The starting design is an 87-residue minibinder directed at a phage minor tail protein domain-containing protein from Vibrio vulnificus, shown here as what may be a single domain.

Target: MFLNTRKIQLGSKWLTLSEYTALDRIADLRYSAGLAPIQALSEDASHAEKLEASCRREESVLDLVAYGIALSLNHAHPDERGLEVVKEEIKSSWPNAKVNEAYELLKQLNSPESLNEDGAREAEDVTPQKS

Starting design: HMSRAERRELFRRVAKVARKKSLRLVEEALEAARRNGVSEEDLRRVKKEAEIVIDQITNDESVSITMMKAAPELYVRQVRAELVSLQ

This is the structural model for those sequences.
Amino acid sequence: MFLNTRKIQLGSKWLTLSEYTALDRIADLRYSAGLAPIQALSEDASHAEKLEASCRREESVLDLVAYGIALSLNHAHPDERGLEVVKEEIKSSWPNAKVNEAYELLKQLNSPESLNEDGAREAEDVTPQKS
Amino acid sequence: HMSRAERRELFRRVAKVARKKSLRLVEEALEAARRNGVSEEDLRRVKKEAEIVIDQITNDESVSITMMKAAPELYVRQVRAELVSLQ
């Protein structure tokens, strides 16, 4: 019945992130299909070209991450303006550390028993709470 | 809280796992594409580019560990889509 959730604090507000439904997973995949391709950079690229490529890559990844967070937030915090508006607010208004924190919580929610194959530290082995 | 040296070491360990996982997923996609008739020349080209791109993005220490992990996930989705287009 209810999705597993985790809470995150943004300023004075507490927000609830929810695990993906099957429709959320489909929406996530469809959204990612429209993002700018990540391309190999030539070895001969100038410093400026390397920086620009890194920025474009980071923009595409930020779009993926922010949209994924918006899908998660929509269950407890529906927003009539739509997911694209929420995504843009996350991109433009959230501290970078909070974007990162939210996405890590979302990955935990969507992979509750995931043990990292690299023998990762304990923080990467957190199992979402069920109730 | 971690020192800069500890955080850099954690990044390298997580990047190694992300690289290994991503390349494994690319190999699976290449095998599926081969079964669906994609030419060996196209498979070789896609594999070579994927190895370069995944290496570049998992070695980018300028971004957070979270963003470094997300980048190869996005790229693998893009590789799968390219292989479908070549069928």

All structures and binding outcomes here come from prediction, and none has been measured. The binder's second helix lies along the target loop around Ala40, and its third helix runs across target Leu35, Ile38 and Val61, with salt bridges on either side. The connecting binder loop reaches target Ser54, Arg57 and Asn100. This design is the first reference, the best so far, on which new mutations are made and judged.

Gln56→Glu + Arg77→His, compared with the reference, is predicted to reduce affinity sharply. Glu56 keeps the hydrogen bond to the backbone of target Leu41 but no longer rests against that residue. Arg77 has a salt bridge to target Asp28, a hydrogen bond to Ser32 and contact with Leu29, whereas the shorter, mostly neutral histidine only grazes the last two. Losing that polar anchor is a plausible cause.

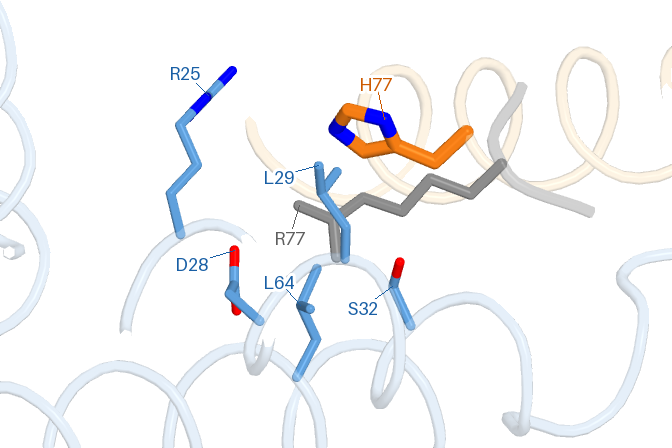
Arg77→His near target Asp28, Leu29 and Ser32, with the old side chain gray, the new one orange and target residues blue. These views use one predicted model apiece and draw its polar contacts as dashes; the discussion ignores those that don't recur across predictions.

Predicted binding after Glu73→Asp + Gln78→Met is far worse than that of the reference. Glu73 forms a salt bridge with target Lys107, and Gln78 hydrogen-bonds to the backbone of target Ala36 and Ile38. The variant cannot be placed reliably, so its contacts are unknown, but aspartate has less reach and methionine lacks the amide those bonds use.

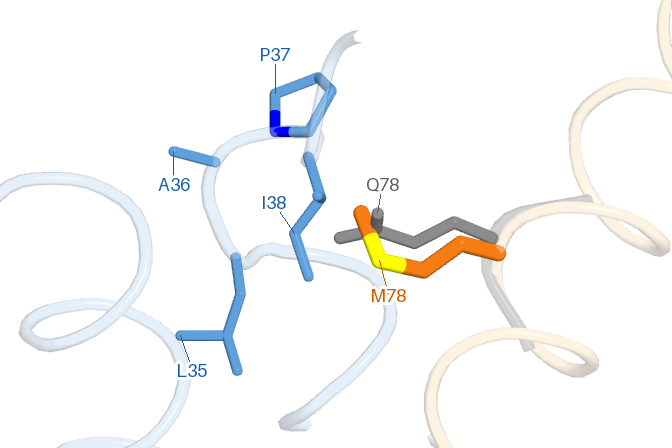
Gln78→Met laid onto the earlier design's pose, beside target Ala36, Pro37 and Ile38.

Val53→Leu + Leu74→Pro + Arg77→Tyr probably leaves the binder holding the target much less tightly. No dependable binding mode emerges. In the reference, Val53 meets target Gln39 and Ala40, and Leu74 sits among target Leu35, Ile38, Ser60 and Val61. Proline likely distorts the third helix, and tyrosine cannot supply the charge of Arg77.

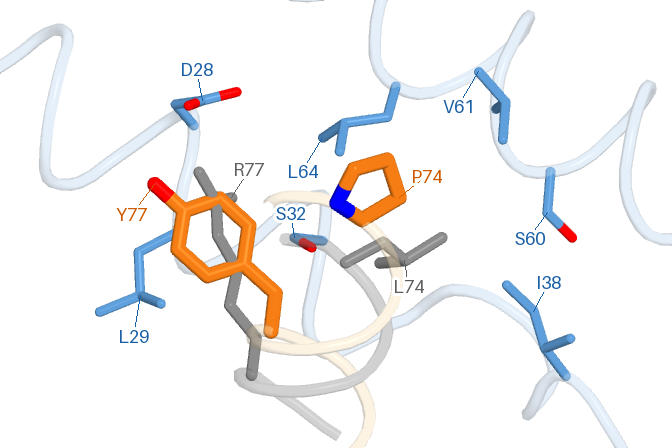
Arg77→Tyr and Leu74→Pro with target Asp28, Ser32, Ile38 and Val61.

With Glu49→Met + Val53→Ala, the binder is expected to bind much less strongly. Both original side chains rest against target Ala40, with Val53 also reaching Gln39, and the variant's placement is uncertain. Trimming the valine and removing an acid may loosen the second helix from this loop, though their effects cannot be separated.

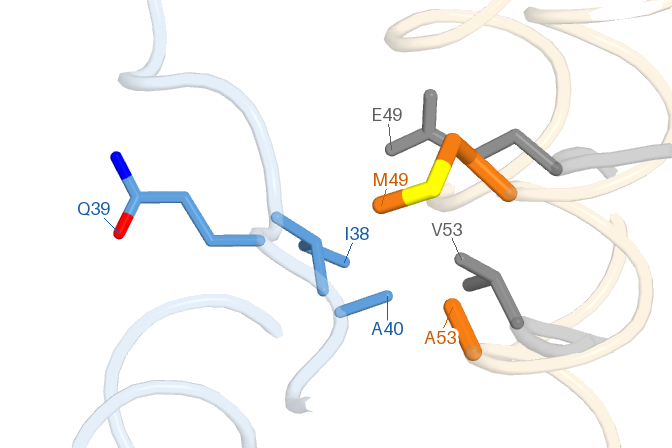
Val53→Ala and Glu49→Met beside target Ile38, Gln39 and Ala40.

Relative to the reference, Ser22→Ala + Glu51→Arg makes the predicted interaction stronger. Neither position holds a consistent contact with the target before or after, so direct contacts do not explain the gain. Alanine favors a helix more than serine does, and the charge reversal may suit an acid-rich target. Both mutations carry forward in the new reference.

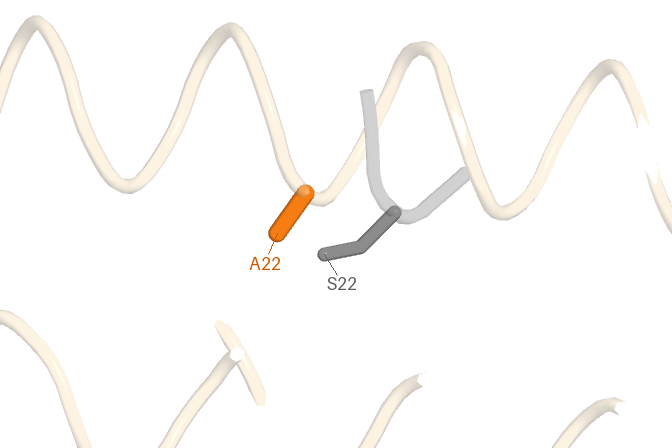
Ser22→Ala, with no target residue near enough to be drawn.

Gln56→Asn + Ala81→Leu + Ser85→Ala is predicted to lower affinity greatly. Asn56 retains the bond to the backbone of target Leu41, Leu81 gains contact with target Ala33, and position 85 stays clear of the target. Binder Ile57 and Arg77 also add contacts, while Thr66 no longer leans on target Glu104. These modest shifts do not account for so large a drop.

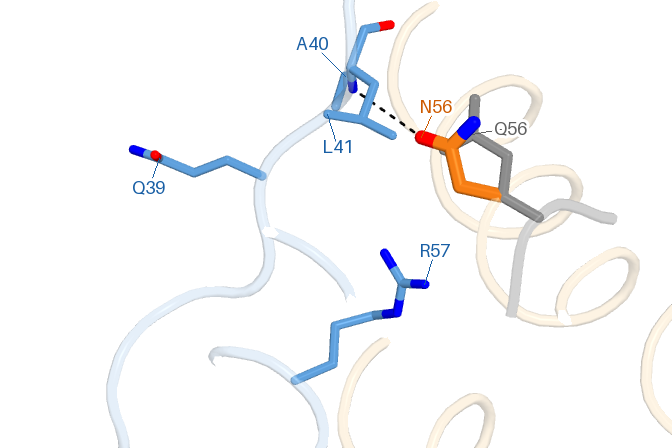
Gln56→Asn with target Gln39, Ala40, Leu41 and Arg57.

After Arg24→Asp + Ile57→Trp + Gln78→Leu, modelled binding falls far below that of the reference. The complex is too uncertain to show new contacts. Replacing Arg24 removes a like-charge approach to target Arg121, which might seem helpful. However, tryptophan may crowd the spot where Ile57 meets target Arg57, and leucine cannot make the hydrogen bonds of Gln78.

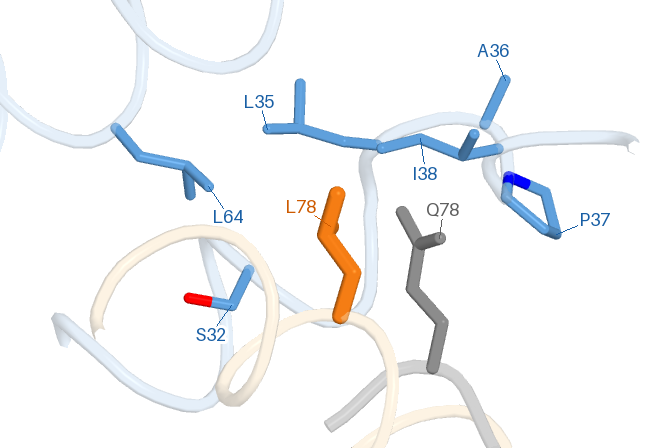
Gln78→Leu among target Leu35, Ala36, Pro37 and Ile38.

Val17→Pro + Val53→Ala + Gln56→Asn probably leaves the binder attached less tightly. In this reference Val53 touches target Ile38, Gln39 and Ala40, and alanine keeps only Ala40. Asn56 preserves the bond to target Leu41. Position 17 has no lasting target contact, though proline could disturb the first helix. Fresh contacts from binder Ile57 and Ala70 apparently do not compensate.

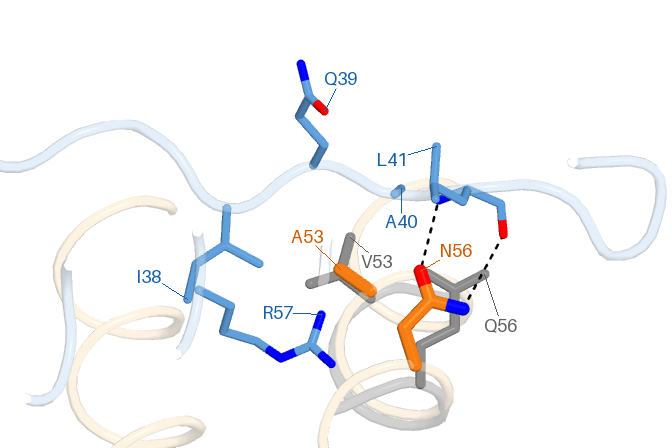
Gln56→Asn and Val53→Ala along target Ile38 to Leu41, with target Arg57.

Given Val17→Asn + Arg24→Tyr + Ile52→Phe, the binder should bind far less strongly, according to the prediction. Tyr24 gives up the contact with target Arg121, and Asn17 remains off the interface. Phe52 meets target Ala40 as isoleucine does, but neighboring binder Val53 loses target Ile38 and Gln39, and binder Val63 loses target Glu58. The larger ring may be changing how the second helix seats.

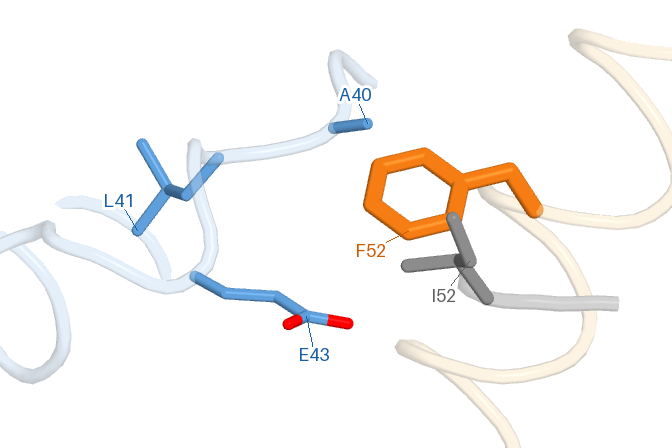
Ile52→Phe near target Ala40, Leu41 and Glu43.

Against the reference, Leu10→Ala + Ala70→Val + Gln78→Glu makes the computed interaction much weaker. The variant finds no trustworthy position on the target. Leu10 only skims target Val126, while Ala70 lies just short of target Val61, Leu64, Val65 and Tyr103, where a branched side chain may not fit. Glutamate keeps the shape of Gln78 but cannot donate a hydrogen bond to a backbone carbonyl.

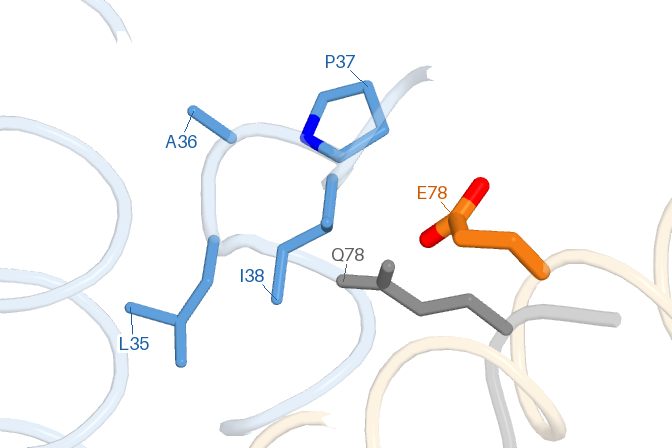
Gln78→Glu beside target Leu35, Ala36, Pro37 and Ile38.

Glu9→Arg + Ala81→Leu is predicted to reduce affinity for the target. Position 9 stays away from the interface. Leu81 again reaches target Ala33, and binder Ile57 gains target Ile38, but binder Val63 and Thr66 lose their close fit against target Glu58 and Glu104. Added bulk late in the third helix may ease its other end away.

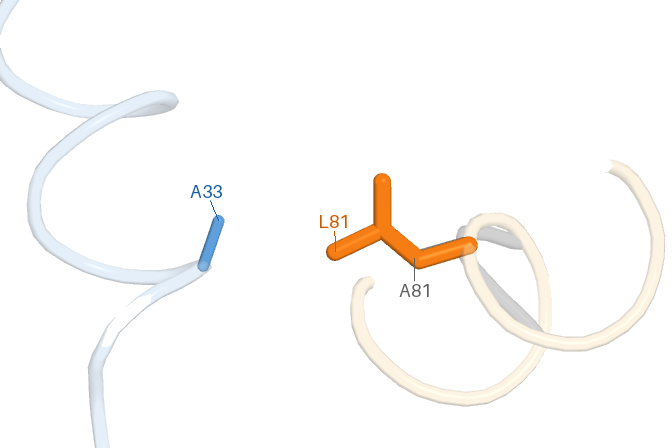
Ala81→Leu next to target Ala33.

Computed binding after Glu9→Arg + Gln56→Asn is worse than that of the reference. Arg9 has no persistent partner, and Asn56 both bonds to and rests against target Leu41. Binder Ser62 gains a hydrogen bond to target Ser54, but Thr66 trades its hold on target Glu104 for a bond to Asn100, and Val53 loses target Gln39. The exchange seems unfavorable overall.

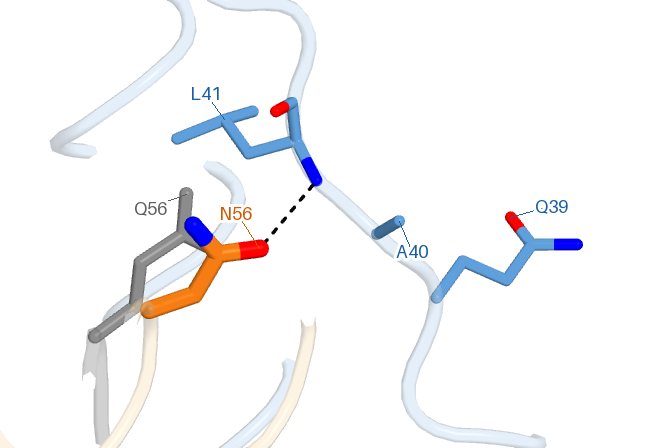
Gln56→Asn beside target Gln39, Ala40 and Leu41.

Glu9→Arg + Gln56→Asn + Pro72→Leu probably leaves the binder holding the target more tightly. Only Pro72→Leu separates this design from the preceding one, so it makes the difference in this background, although position 72 has no regular target contact. Replacing a proline may let the third helix settle better. The binder shifts, bringing its Ala71 against target Val61, while Val53 leaves target Gln39. Asn56 loses the bond to target Leu41 and merely brushes Arg57, suggesting that this bond is dispensable. All three mutations join the reference.

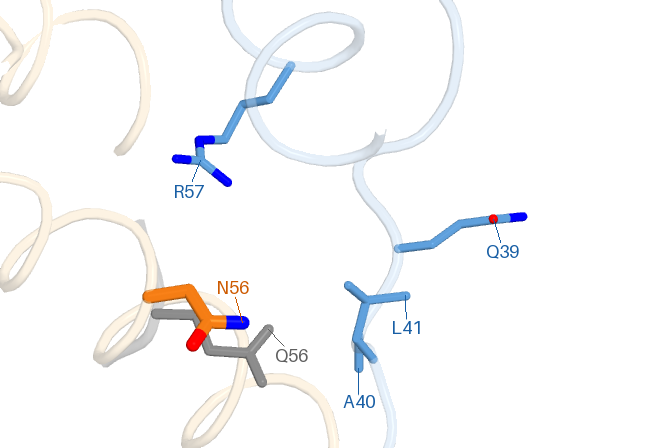
Gln56→Asn with target Gln39, Ala40, Leu41 and Arg57.

With Asn56→Trp + Ser64→Pro + Leu74→Pro, the binder is expected to bind much less strongly. Its position on the target becomes unclear. Asn56 has little contact to lose, but proline at 64 removes the hydroxyl suited to bonding with target Asn100. Proline at 74 again puts a helix breaker in place of a central hydrophobic side chain.

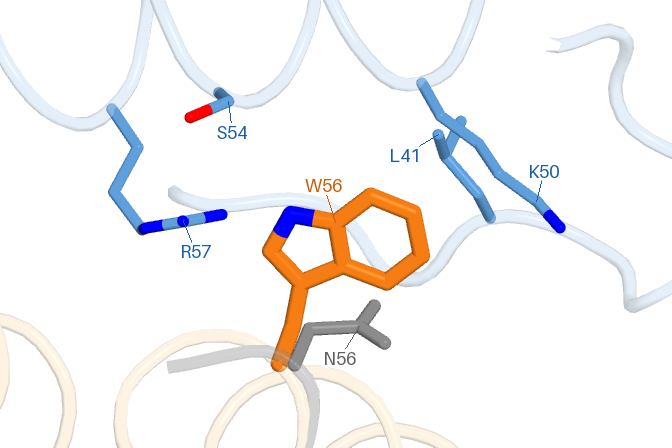
Asn56→Trp laid onto the earlier design's pose, near target Leu41, Lys50, Ser54 and Arg57.

Relative to the reference, Val63→Gln + Ser64→Glu + Arg77→Glu weakens the predicted interaction. Gln63 hardly reaches target Glu58, which valine lies against, and Glu64 touches target Asn100 without the serine's hydrogen bond. Glu77 keeps none of the arginine's contacts and may be repelled by target Asp28. The binder moves, and its Ala71 loses target Val61 while its Glu73 loses a hydrogen bond to target Tyr103.

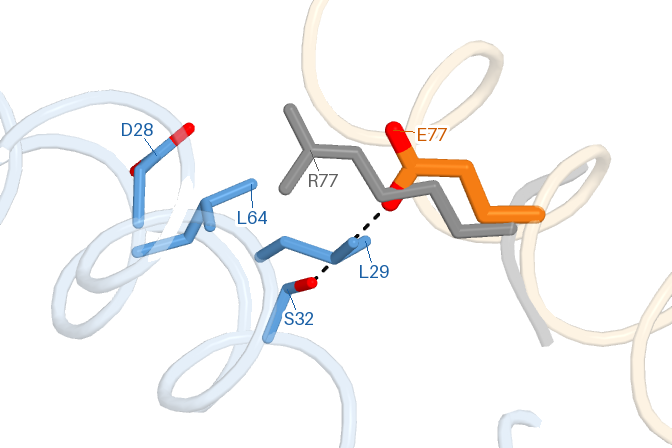
Arg77→Glu near target Asp28, Leu29, Ser32 and Leu64.

Thr66→His + Arg77→Val is predicted to cut affinity severely. Thr66 fits against target Asn100, Tyr103 and Glu104 and hydrogen-bonds to the last, whereas histidine keeps only Asn100. Val77 retains target Leu29 but neither polar link. As the binder shifts, Asn56 regains target Leu41, but Ser64 loses its bond to target Asn100 and Lys69 its salt bridge to target Glu104. Both ends of the third helix's contact surface appear loosened.

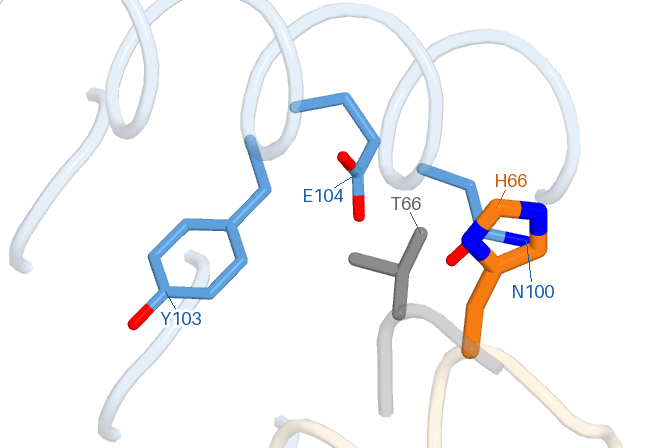
Thr66→His with target Asn100, Tyr103 and Glu104.

Modelled binding after Leu25→Val + Leu74→Asp is far worse than that of the reference. No reliable complex is obtained. Leu25 lies outside the interface, so the likelier cause is at 74, where a short, charged side chain would face the largely hydrophobic patch of target Leu35, Ile38 and Val61.

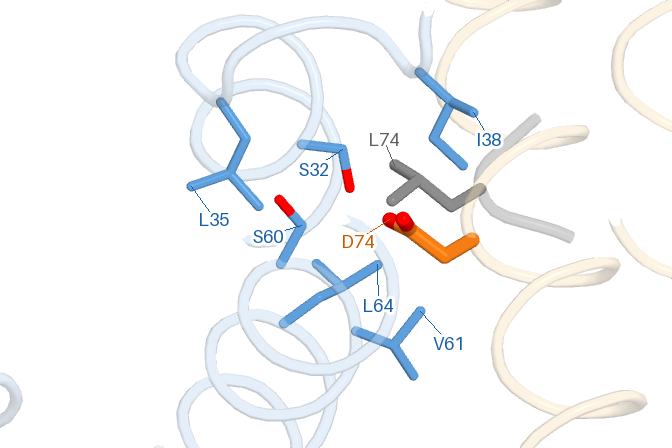
Leu74→Asp among target Leu35, Ile38, Ser60 and Val61.

The best design overall carries Glu9→Arg + Ser22→Ala + Glu51→Arg + Gln56→Asn + Pro72→Leu. It is predicted to bind far better than the starting design, with a confidently modelled interface.

Final design: HMSRAERRRLFRRVAKVARKKALRLVEEALEAARRNGVSEEDLRRVKKEARIVIDNITNDESVSITMMKAALELYVRQVRAELVSLQ

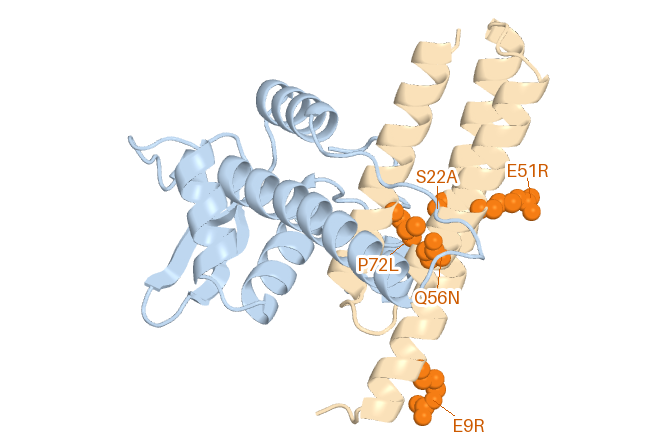
The final complex, with the target pale blue, the binder pale orange and side chains that differ from the start as orange spheres.

For this target, the predictions favor a third helix with a hydrophobic center: binder Leu74 against target Leu35, Ile38 and Val61, supported by Met67, Ala71 and Tyr75. At one side they favor a long positive side chain at 77 for target Asp28 and Ser32, and an amide at 78 for the backbone of target Ala36 and Ile38. At the other, binder Ser64 and Thr66 offer small hydroxyl groups to target Asn100 and Glu104, while Lys69 and Glu73 pair with target Glu104 and Lys107. Binder Asp60 holds target Ser54 and Arg57, and medium-sized aliphatic residues at 52 and 53 suit the loop around target Ala40.

The predictions disfavor proline or charge at 74, loss of the arginine at 77 or the amide at 78, and extra bulk at 52, 66 or 81, although each was tried only alongside other mutations. The computed gains come with the main contact residues left intact and changes made around them, most clearly the replacement of the proline within the third helix by leucine.